The target is a DDE-type integrase/transposase/recombinase from Paenibacillus, and the sequence used here may be just one domain of it. The site of interest lay across several beta strands and nearby loops, and the binder was a nanobody.

Target sequence: MDQKFKVNEPNKVWVADITYIRCTERRLYLASIMDLCTREIVGWRLGERMTTELVLGALDDAYAAKKPKRKVLHHSDRGSQYASDEYRKRLKTLR

Starting nanobody: QVKLEESGGGLVQAGGSLRLSCAASGRTFSLLLVGWFRQTPGKERELVAAIIWSNGSTHYADSVKGRFTISRDNAKSTVYLQMNSLKPEDTAVYYCAALLMRSNEAYWGPGTQVTVSS

Co-folded model of the target and the binder:
């Protein structure tokens, strides 16, 4: 994706990401969804395991918070959680 | 490069309240998430509360929900933890931690002691 991509309205393009947070002896992951227009995190979850449930929670929270009226374009890196059947099914349900 | 400094710790009786502050300096425009962790001797640090810098969205550990409130003041680059209805089991060193955008490393403050007497 072009780093200077411009989106002119909120809730048109959301970007999903999982960030590994290096804590002392425990692993901590942040699953986040960012609105590309506003650059705000619209949904997120913290967890000790990088699971499909973590990313689904972030997605569900984003839709609960924003309740977009139109379809949202979703972009993510090539993480296995975002390629899962469960995630793709949830995206179809939430649209 | 973000430097974090906690303050507001101390000794308080059970049922009392304390307010912790975490002042951030340096590249604060890149803050993504700021959180409070706590640690007792011999145990791992546990997440207490976290806040997303840009929109103020919060997360709480189950053990503190309803008693603790995390908030931020973007103009002062400061995060607060209001701790009410304190219990002896809340006794710990409280650490502020920050995650910057496009970073997988947390920045930590030196910690502040909270002691709750029964």
């Amino acid at each position: 994706m072009d780093q200077k991509f411009k989106v002119n309205e909120p809730n048109k393009v959301w970007v999903a990401d999982i960030t590994y947070i290096r804590c002392t002896e425990r692993r901590l992951y942040l699953a986040s969804i960012m609105d590309l227009c506003t650059r705000e995190i619209v949904g997120w979850r913290l967890g000790e395991r990088m699971t499909t449930e973590l990313v689904l929670g972030a997605l569900d929270d984003a839709y609960a918070a924003k309740k977009p009226k139109r379809k949202v374009l979703h972009h993510s890196d090539r993480g296995s959680q975002y390629a899962s059947d469960e995630y793709r099914k949830r995206l179809k349900t939430l649209r | 490069q973000v430097k974090l400094e906690e303050s507001g710790g101390g000794l308080v009786q059970a049922g009392g309240s304390l307010r912790l502050s975490c002042a951030a300096s340096g590249r604060t425009f890149s803050l993504l998430l700021v959180g409070w962790f706590r640690q007792t001797p011999g145990k791992e640090r546990e997440l207490v509360a976290a806040i997303i810098w840009s929109n103020g969205s919060t997360h709480y550990a189950d053990s503190v929900k309803g008693r603790f409130t995390i908030s931020r003041d973007n103009a002062k680059s400061t995060v607060y933890l209001q701790m009410n209805s304190l219990k002896p089991e809340d006794t710990a060193v409280y650490y502020c931690a920050a995650l910057l955008m496009r970073s997988n490393e947390a920045y930590w403050g030196p910690g502040t002691q909270v002691t709750v007497s029964s």

Every structure and binding outcome below is a computed prediction, with no experimental measurement behind it. Residues are numbered sequentially along each chain, not by an antibody scheme.

At the start, the nanobody's CDR1 and CDR2 loops covered the target's Leu30, Ile41 and Trp44, while CDR3 met the strand carrying Ile21 and Arg22. The framework also took part, reaching the target's Leu28 and the loop from Cys23 to Arg26. Each variant was built on the running best, initially this starting design, and compared with it. All changes were made to the binder.

The first variant put aspartate in place of Asn55, a CDR2 residue that hydrogen-bonded to the backbone of the target's Ile41. According to the structural model, this decreased binding, and the binder could no longer be placed reliably. Asparagine can donate a hydrogen bond to a backbone carbonyl and aspartate normally cannot, which may explain the loss. Asn55 stayed.

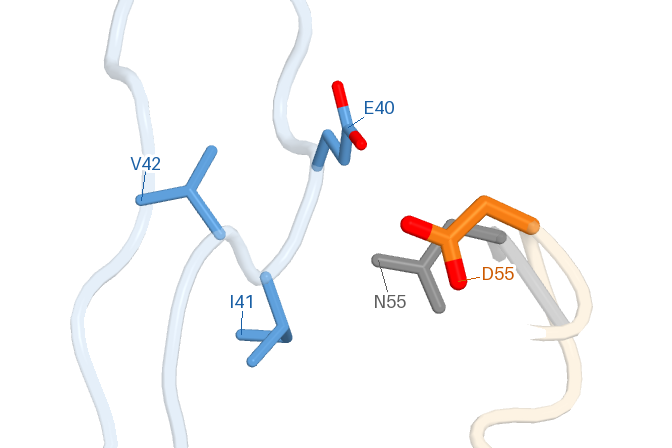
Aspartate (orange) in place of Asn55 (gray), with the target's Glu40, Ile41 and Val42 in blue. Each close-up shows one of several predicted models, with close polar atoms joined by dashes; the text goes by what most predictions agree on, which may be fewer bonds.

Next came tyrosine in place of Ser57, also in CDR2, where the serine lay against the target's Trp44 and hydrogen-bonded to it. The binder bearing this change was predicted to engage the target less tightly than the running best did. Its position became uncertain, perhaps because a large ring could not fit where a small hydroxyl had sat, and the change was dropped.

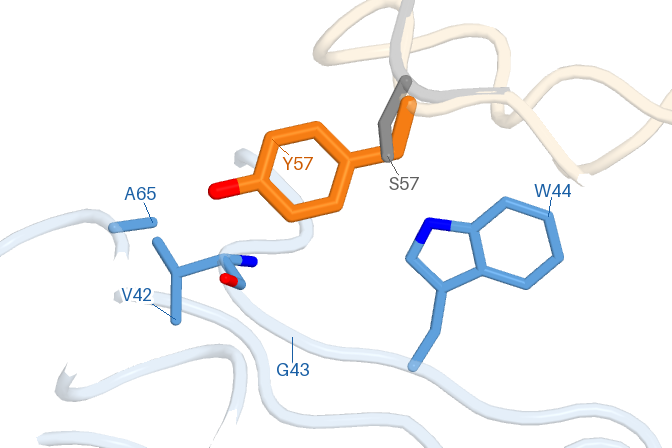
Tyrosine in place of Ser57, laid onto the earlier pose beside the target's Val42, Gly43, Trp44 and Ala65.

Another CDR2 variant had serine in place of Ala50, which only grazed the target's Trp44 and Leu46. With serine, the binder was expected to grip the target worse, and no dependable pose emerged. A hydroxyl may be costly to bury beside those hydrophobic side chains, although such faint contacts explain little. The alanine was retained.

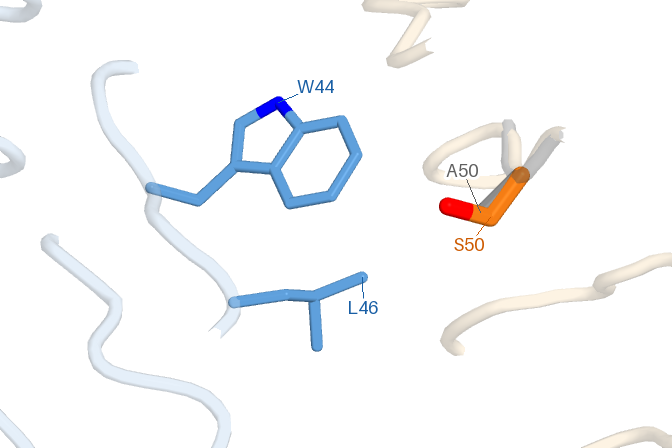
Serine in place of Ala50, laid onto the earlier pose near the target's Trp44 and Leu46.

Methionine in place of Ile52 was examined next. This CDR2 isoleucine rested against the target's Ile41 and Trp44. Predicted binding was enhanced by the change, and Met52 became part of the running best. It touched the same residues, so the contacts alone do not explain the gain, but a longer, more flexible chain may have fitted that hydrophobic surface more closely.

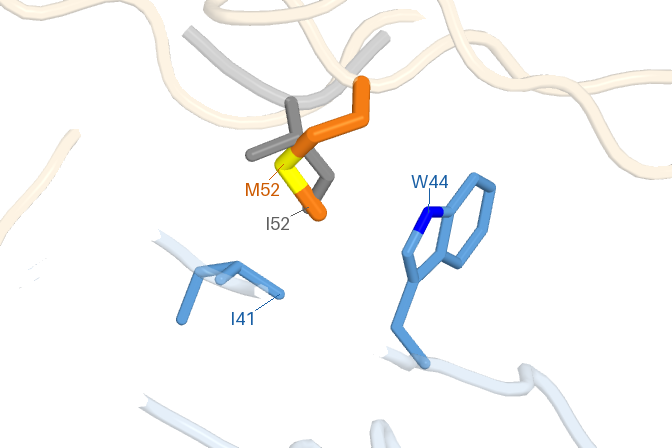
Methionine in place of Ile52, with the target's Ile41 and Trp44.

In CDR1, tyrosine was tried in place of Leu33, which leaned on the target's Trp44 and Leu46. Relative to the running best, this variant was predicted to bind far worse, and it was set aside. The tyrosine kept those partners and reached the target's Leu30 too, but the binder's Asn55 lost its hydrogen bond to Ile41. The target's Arg26 also lost a salt bridge with the binder's Glu44 and ended up against the binder's like-charged Arg45. The larger ring probably shifted the whole nanobody.

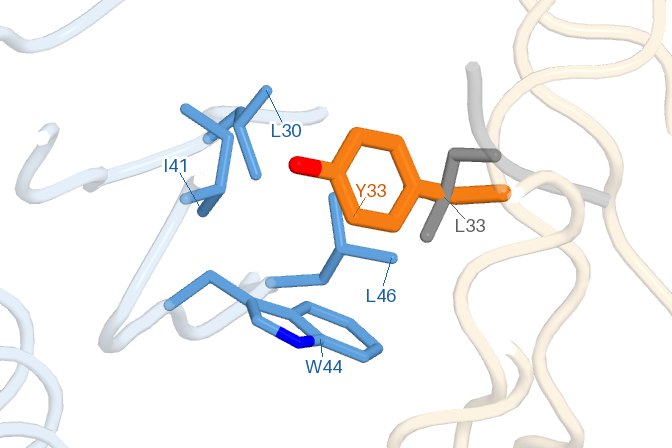
Tyrosine in place of Leu33, among the target's Leu30, Ile41, Trp44 and Leu46.

Three CDR2 changes then came together: phenylalanine in place of Met52, aspartate in place of Asn55 and isoleucine in place of Thr58. The methionine touched the target's Ile41 and Trp44, the asparagine bonded to the Ile41 backbone, and the threonine just brushed Trp44. In the model, the combination made for a far worse binder with no clear placement, and it was discarded. Asp55 had already hurt alone and probably contributed, but the other changes could not be judged separately.

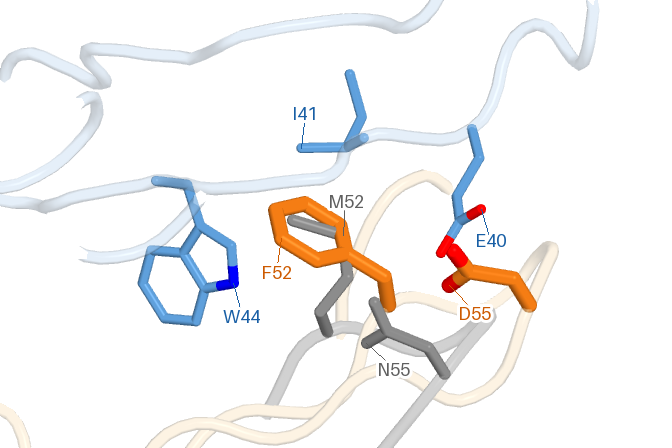
Phenylalanine in place of Met52 and aspartate in place of Asn55, with the target's Glu40, Ile41 and Trp44.

The following variant combined proline in place of Ser57 with two CDR3 changes, glutamine in place of Leu99 and tyrosine in place of Asn104. The serine hydrogen-bonded to the target's Trp44, the leucine contacted Ile21, and the asparagine lay against Arg22, bonded backbone to backbone. According to the structural model, binding decreased sharply, leaving no trustworthy pose. Proline lacks serine's hydroxyl and glutamine is much more polar than leucine, so several things could have contributed. None of the changes was kept.

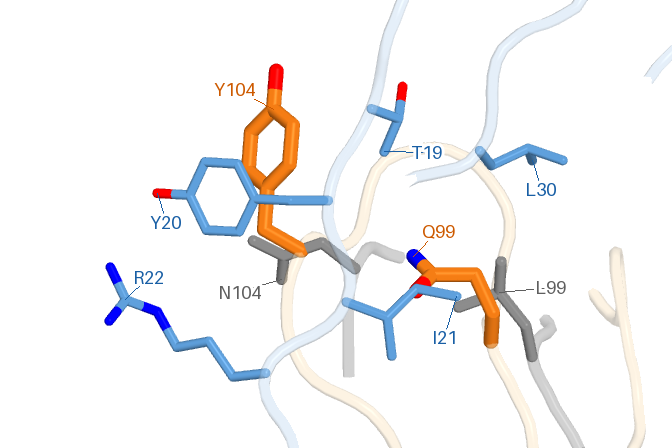
Tyrosine in place of Asn104 and glutamine in place of Leu99, near the target's Thr19 to Arg22 and Leu30.

Another set placed asparagine in place of Ser54 in CDR2, with glycine in place of Ser103 and leucine in place of Ala106 in CDR3. Neither serine had a lasting target contact, while the alanine shared a backbone hydrogen bond with the target's Arg22. The binder bearing these changes was predicted to engage the target more tightly than the running best did, and all three were carried forward. Asn54 had no steady partner, Gly103 skimmed the target's Thr19, and Leu106 traded the backbone bond for contact with Ile21. Added hydrophobic contact or a more pliable loop might have helped, but no single change can take the credit.

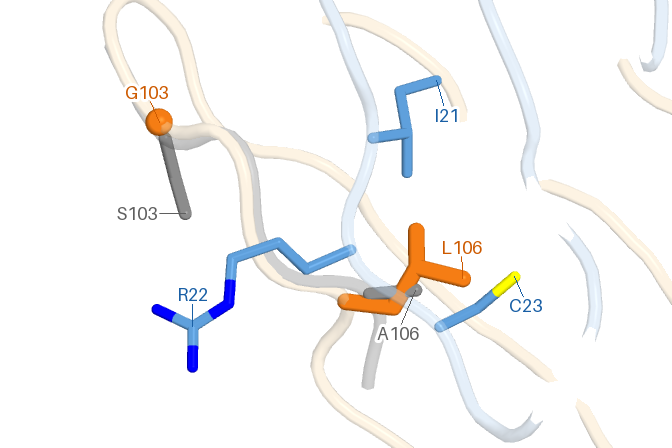
Leucine in place of Ala106 and glycine in place of Ser103, with the target's Ile21, Arg22 and Cys23.

Tyrosine in place of Leu33 returned, now with valine in place of Thr58 and, in CDR3, aspartate in place of Glu105. The leucine lay on the target's Trp44 and Leu46, the threonine grazed Trp44, and the glutamate sat against Arg22 in a salt bridge. With these changes, the binder was expected to grip the target far worse, and its pose was unresolved. The tyrosine was the likeliest cause given its earlier showing, though the shorter aspartate may also have strained the salt bridge. The running best stood.

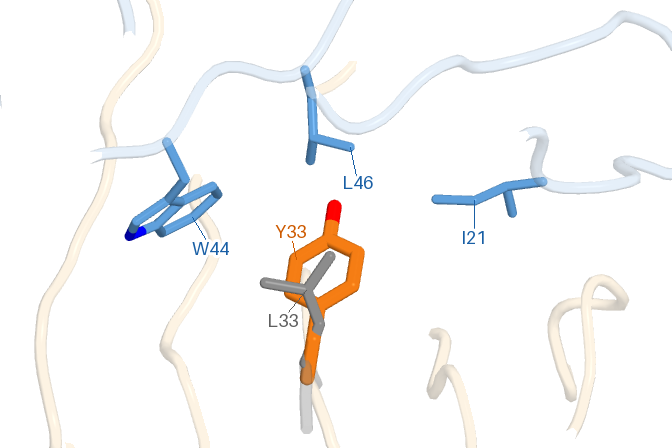
Tyrosine in place of Leu33, with the target's Ile21, Trp44 and Leu46.

Isoleucine in place of Leu32 in CDR1 was then examined alongside tryptophan in place of both Ser57 and Thr58. The leucine lightly touched the target's Leu30 and Ile41, while the serine hydrogen-bonded to Trp44 and the threonine brushed it. Predicted binding was greatly diminished, with no convincing arrangement of the complex, and the set was dropped. As with tyrosine earlier, a bulky ring at position 57 may have crowded the target, although the accompanying changes cloud that reading.

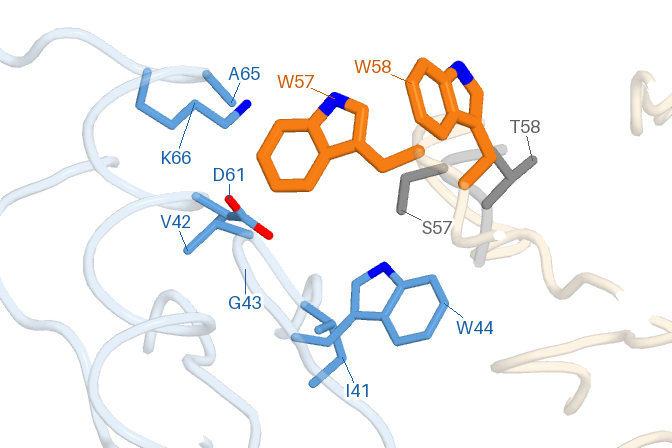
Tryptophan in place of both Ser57 and Thr58, near the target's Ile41 to Trp44, Asp61, Ala65 and Lys66.

The next variant carried aspartate in place of Phe29, a CDR1 residue with no consistent target contact. Relative to the running best, it was predicted to bind about the same. The aspartate also stayed clear of the target, which probably explains why so drastic a chemical change was tolerated. The binder's Leu32 gained contact with the target's Ile41, and its Asn54 gained a hydrogen bond to the Ile41 backbone, without evident benefit. Phe29 remained.

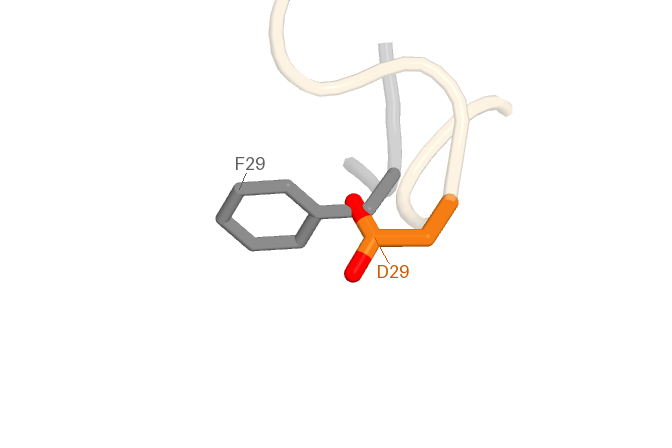
Aspartate in place of Phe29, with no target residue near enough to be drawn.

Back in CDR3, asparagine went in place of Leu106, which rested on the target's Ile21. Against the target, this made for a better binder in the model, and it became the running best. Asn106 still touched Ile21 and added a hydrogen bond to the backbone of Arg22, suggesting that an amide suited this strand better than a purely hydrophobic side chain.

Other contacts shifted as well. The binder's Leu32 settled onto the target's Leu30 and Ile41, and its Phe37 reached Ile21. Meanwhile the binder's Glu44 lost its salt bridge to Arg26, its Leu47 left Leu46, and its Asn104 lost a backbone bond to Arg22. The gain may therefore reflect a broader reseating.

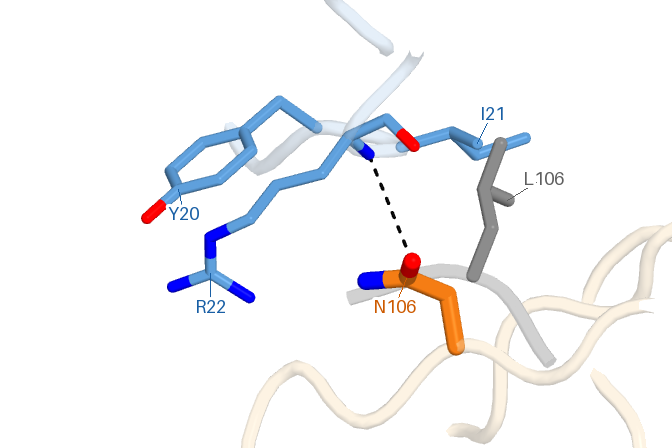
Asparagine in place of Leu106, with the old binder laid onto the new pose beside the target's Tyr20, Ile21 and Arg22.

Then came tyrosine in place of Asn54, serine in place of His59 and glutamine in place of Asn106. Asn54 skimmed the target's loop from Arg39 to Ile41, His59 in CDR2 covered the target's Trp44 and Leu46, and Asn106 held Ile21 and the Arg22 backbone. According to the structural model, the set decreased binding, and it was not kept. Tyr54 found no steady partner, Ser59 reached only Trp44, and Gln106 preserved the asparagine's contacts while also leaning on Arg22. The binder's Leu32, Phe37 and Glu44 lost interactions too. Removing the histidine ring was one plausible cause.

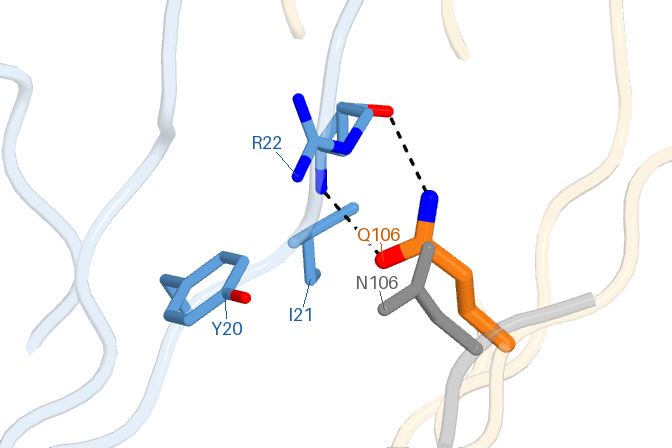
Glutamine in place of Asn106, with the target's Tyr20, Ile21 and Arg22.

A further CDR2 variant had phenylalanine in place of Ala50, leucine in place of Asn55 and aspartate in place of His59. The alanine grazed the target's Trp44 and Leu46, the histidine lay against both, and the asparagine bonded to the Ile41 backbone. This binder was predicted to engage the target far less tightly than the running best did, could not be positioned with confidence, and was discarded. Crowding at position 50, a lost hydrogen bond at 55 or a charge against hydrophobic surface at 59 could each have been responsible.

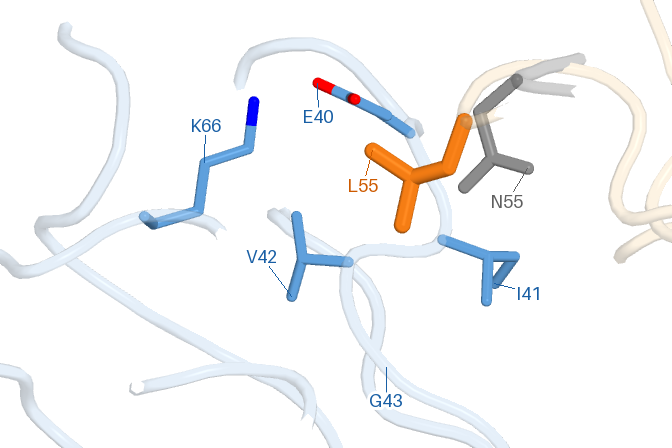
Leucine in place of Asn55, near the target's Glu40 to Gly43 and Lys66.

Leucine was next tried in place of Met52, which by now touched the target's Leu30 as well as Ile41 and Trp44. With leucine, the binder was expected to grip the target worse, so the methionine stayed. Leu52 kept Ile41 and Trp44 but missed Leu30, and the binder's Glu44 altered its hold on the target's Thr24. Both branched alternatives had now trailed methionine, which suggests that reach and flexibility mattered here.

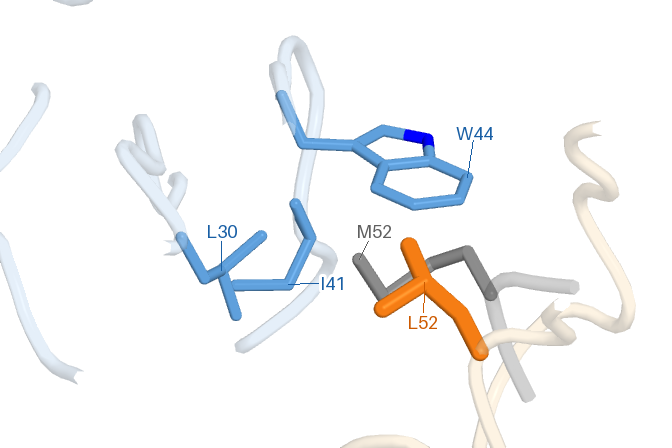
Leucine in place of Met52, with the target's Leu30, Ile41 and Trp44.

Another variant spanned all three CDRs, with isoleucine in place of Leu33, asparagine in place of Thr58 and phenylalanine in place of Leu99. Leu33 contacted the target's Trp44 and Leu46, Thr58 brushed Trp44, and Leu99 nestled among the target's Thr19, Tyr20, Ile21 and Leu30. Together the changes made for a far worse predicted binder and were dropped. Ile33 exchanged Leu46 for Leu30, Asn58 remained marginal, and Phe99 kept only Ile21. The binder's Leu32 and Phe37 lost hydrophobic contacts, and gains elsewhere, including a restored salt bridge from Glu44, apparently did not compensate. The new shapes probably fitted less snugly.

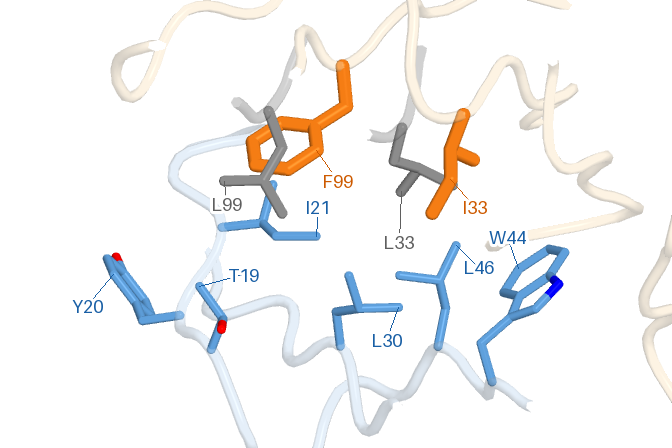
Phenylalanine in place of Leu99 and isoleucine in place of Leu33, with the target's Thr19 to Ile21, Leu30, Trp44 and Leu46.

Glutamine in place of Leu99 was then tested alone, in the same niche formed by the target's Thr19, Tyr20, Ile21 and Leu30. Relative to the running best, it was predicted to bind worse, and the leucine was kept. Like phenylalanine, glutamine held on to Ile21 only. The niche seemed to favor leucine's shape as well as its nonpolar character.

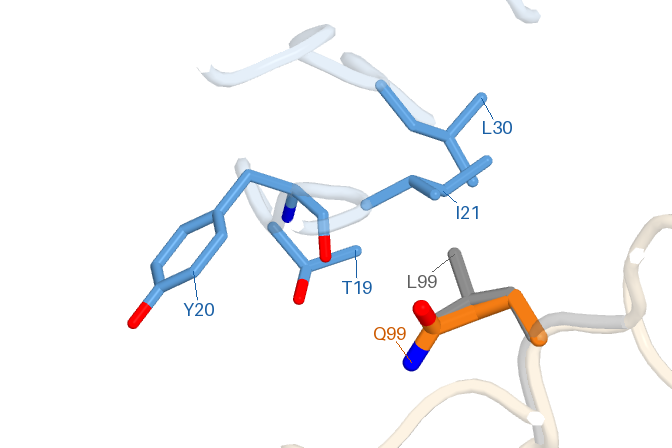
Glutamine in place of Leu99, with the target's Thr19, Tyr20, Ile21 and Leu30.

Glutamine in place of Asn106 was also tried alone, where the asparagine touched the target's Ile21 and bonded to the Arg22 backbone. In the model, this made for an essentially unchanged binder, so Asn106 remained. Glutamine kept both interactions and added contact with Arg22, while the binder's Leu99 slipped off Leu30 and its Trp108 lost a hydrogen bond to the Arg22 backbone. Either amide appeared to serve, which points to the changes at 54 or 59 as the likelier trouble in the earlier variant containing Gln106.

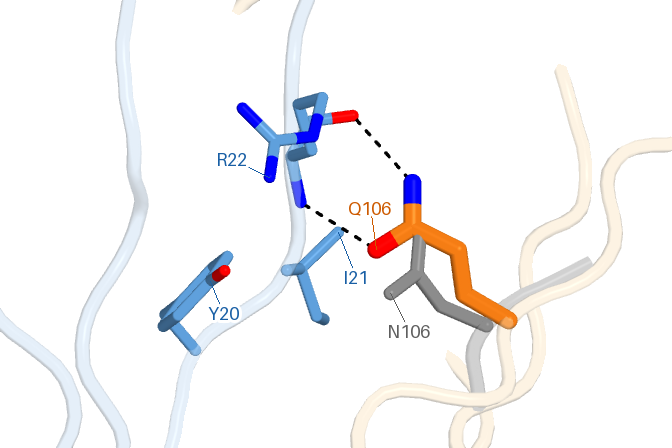
Glutamine in place of Asn106, beside the target's Tyr20, Ile21 and Arg22.

The best design overall carried methionine in place of Ile52, asparagine in place of Ser54, glycine in place of Ser103 and asparagine in place of Ala106. It was predicted to bind far better than the starting nanobody, and its interface was modelled with confidence.

Final nanobody: QVKLEESGGGLVQAGGSLRLSCAASGRTFSLLLVGWFRQTPGKERELVAAIMWNNGSTHYADSVKGRFTISRDNAKSTVYLQMNSLKPEDTAVYYCAALLMRGNENYWGPGTQVTVSS

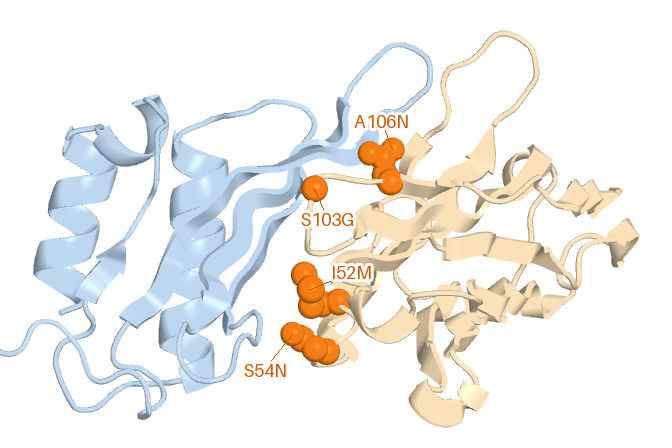
The whole final complex, with the target in pale blue, the binder in pale orange and the side chains that differ from the start as orange spheres.

For this target, the predictions favor closely fitted hydrophobic side chains bordered by hydrogen bonds, many of them to the target's backbone. Over the target's Leu30, Ile41, Trp44 and Leu46, that means leucines at binder positions 32 and 33, a flexible methionine at 52 and probably the histidine ring at 59. Beside them, the predictions prefer alanine at 50, asparagine at 55 to bond with the Ile41 backbone, and a small serine at 57 to bond with Trp44.

Along the target's strand from Thr19 to Arg22, they favor leucine at binder position 99 and an amide at 106 that can both touch Ile21 and bond to the Arg22 backbone. The binder's Asn104 and its framework residues Phe37, Glu44, Arg45, Leu47 and Trp108 completed the modelled interface, though none was varied alone. The changes to avoid, by these predictions, are large aromatic rings at 33 and 57, aspartate at 55, and polar side chains at 50 and 99.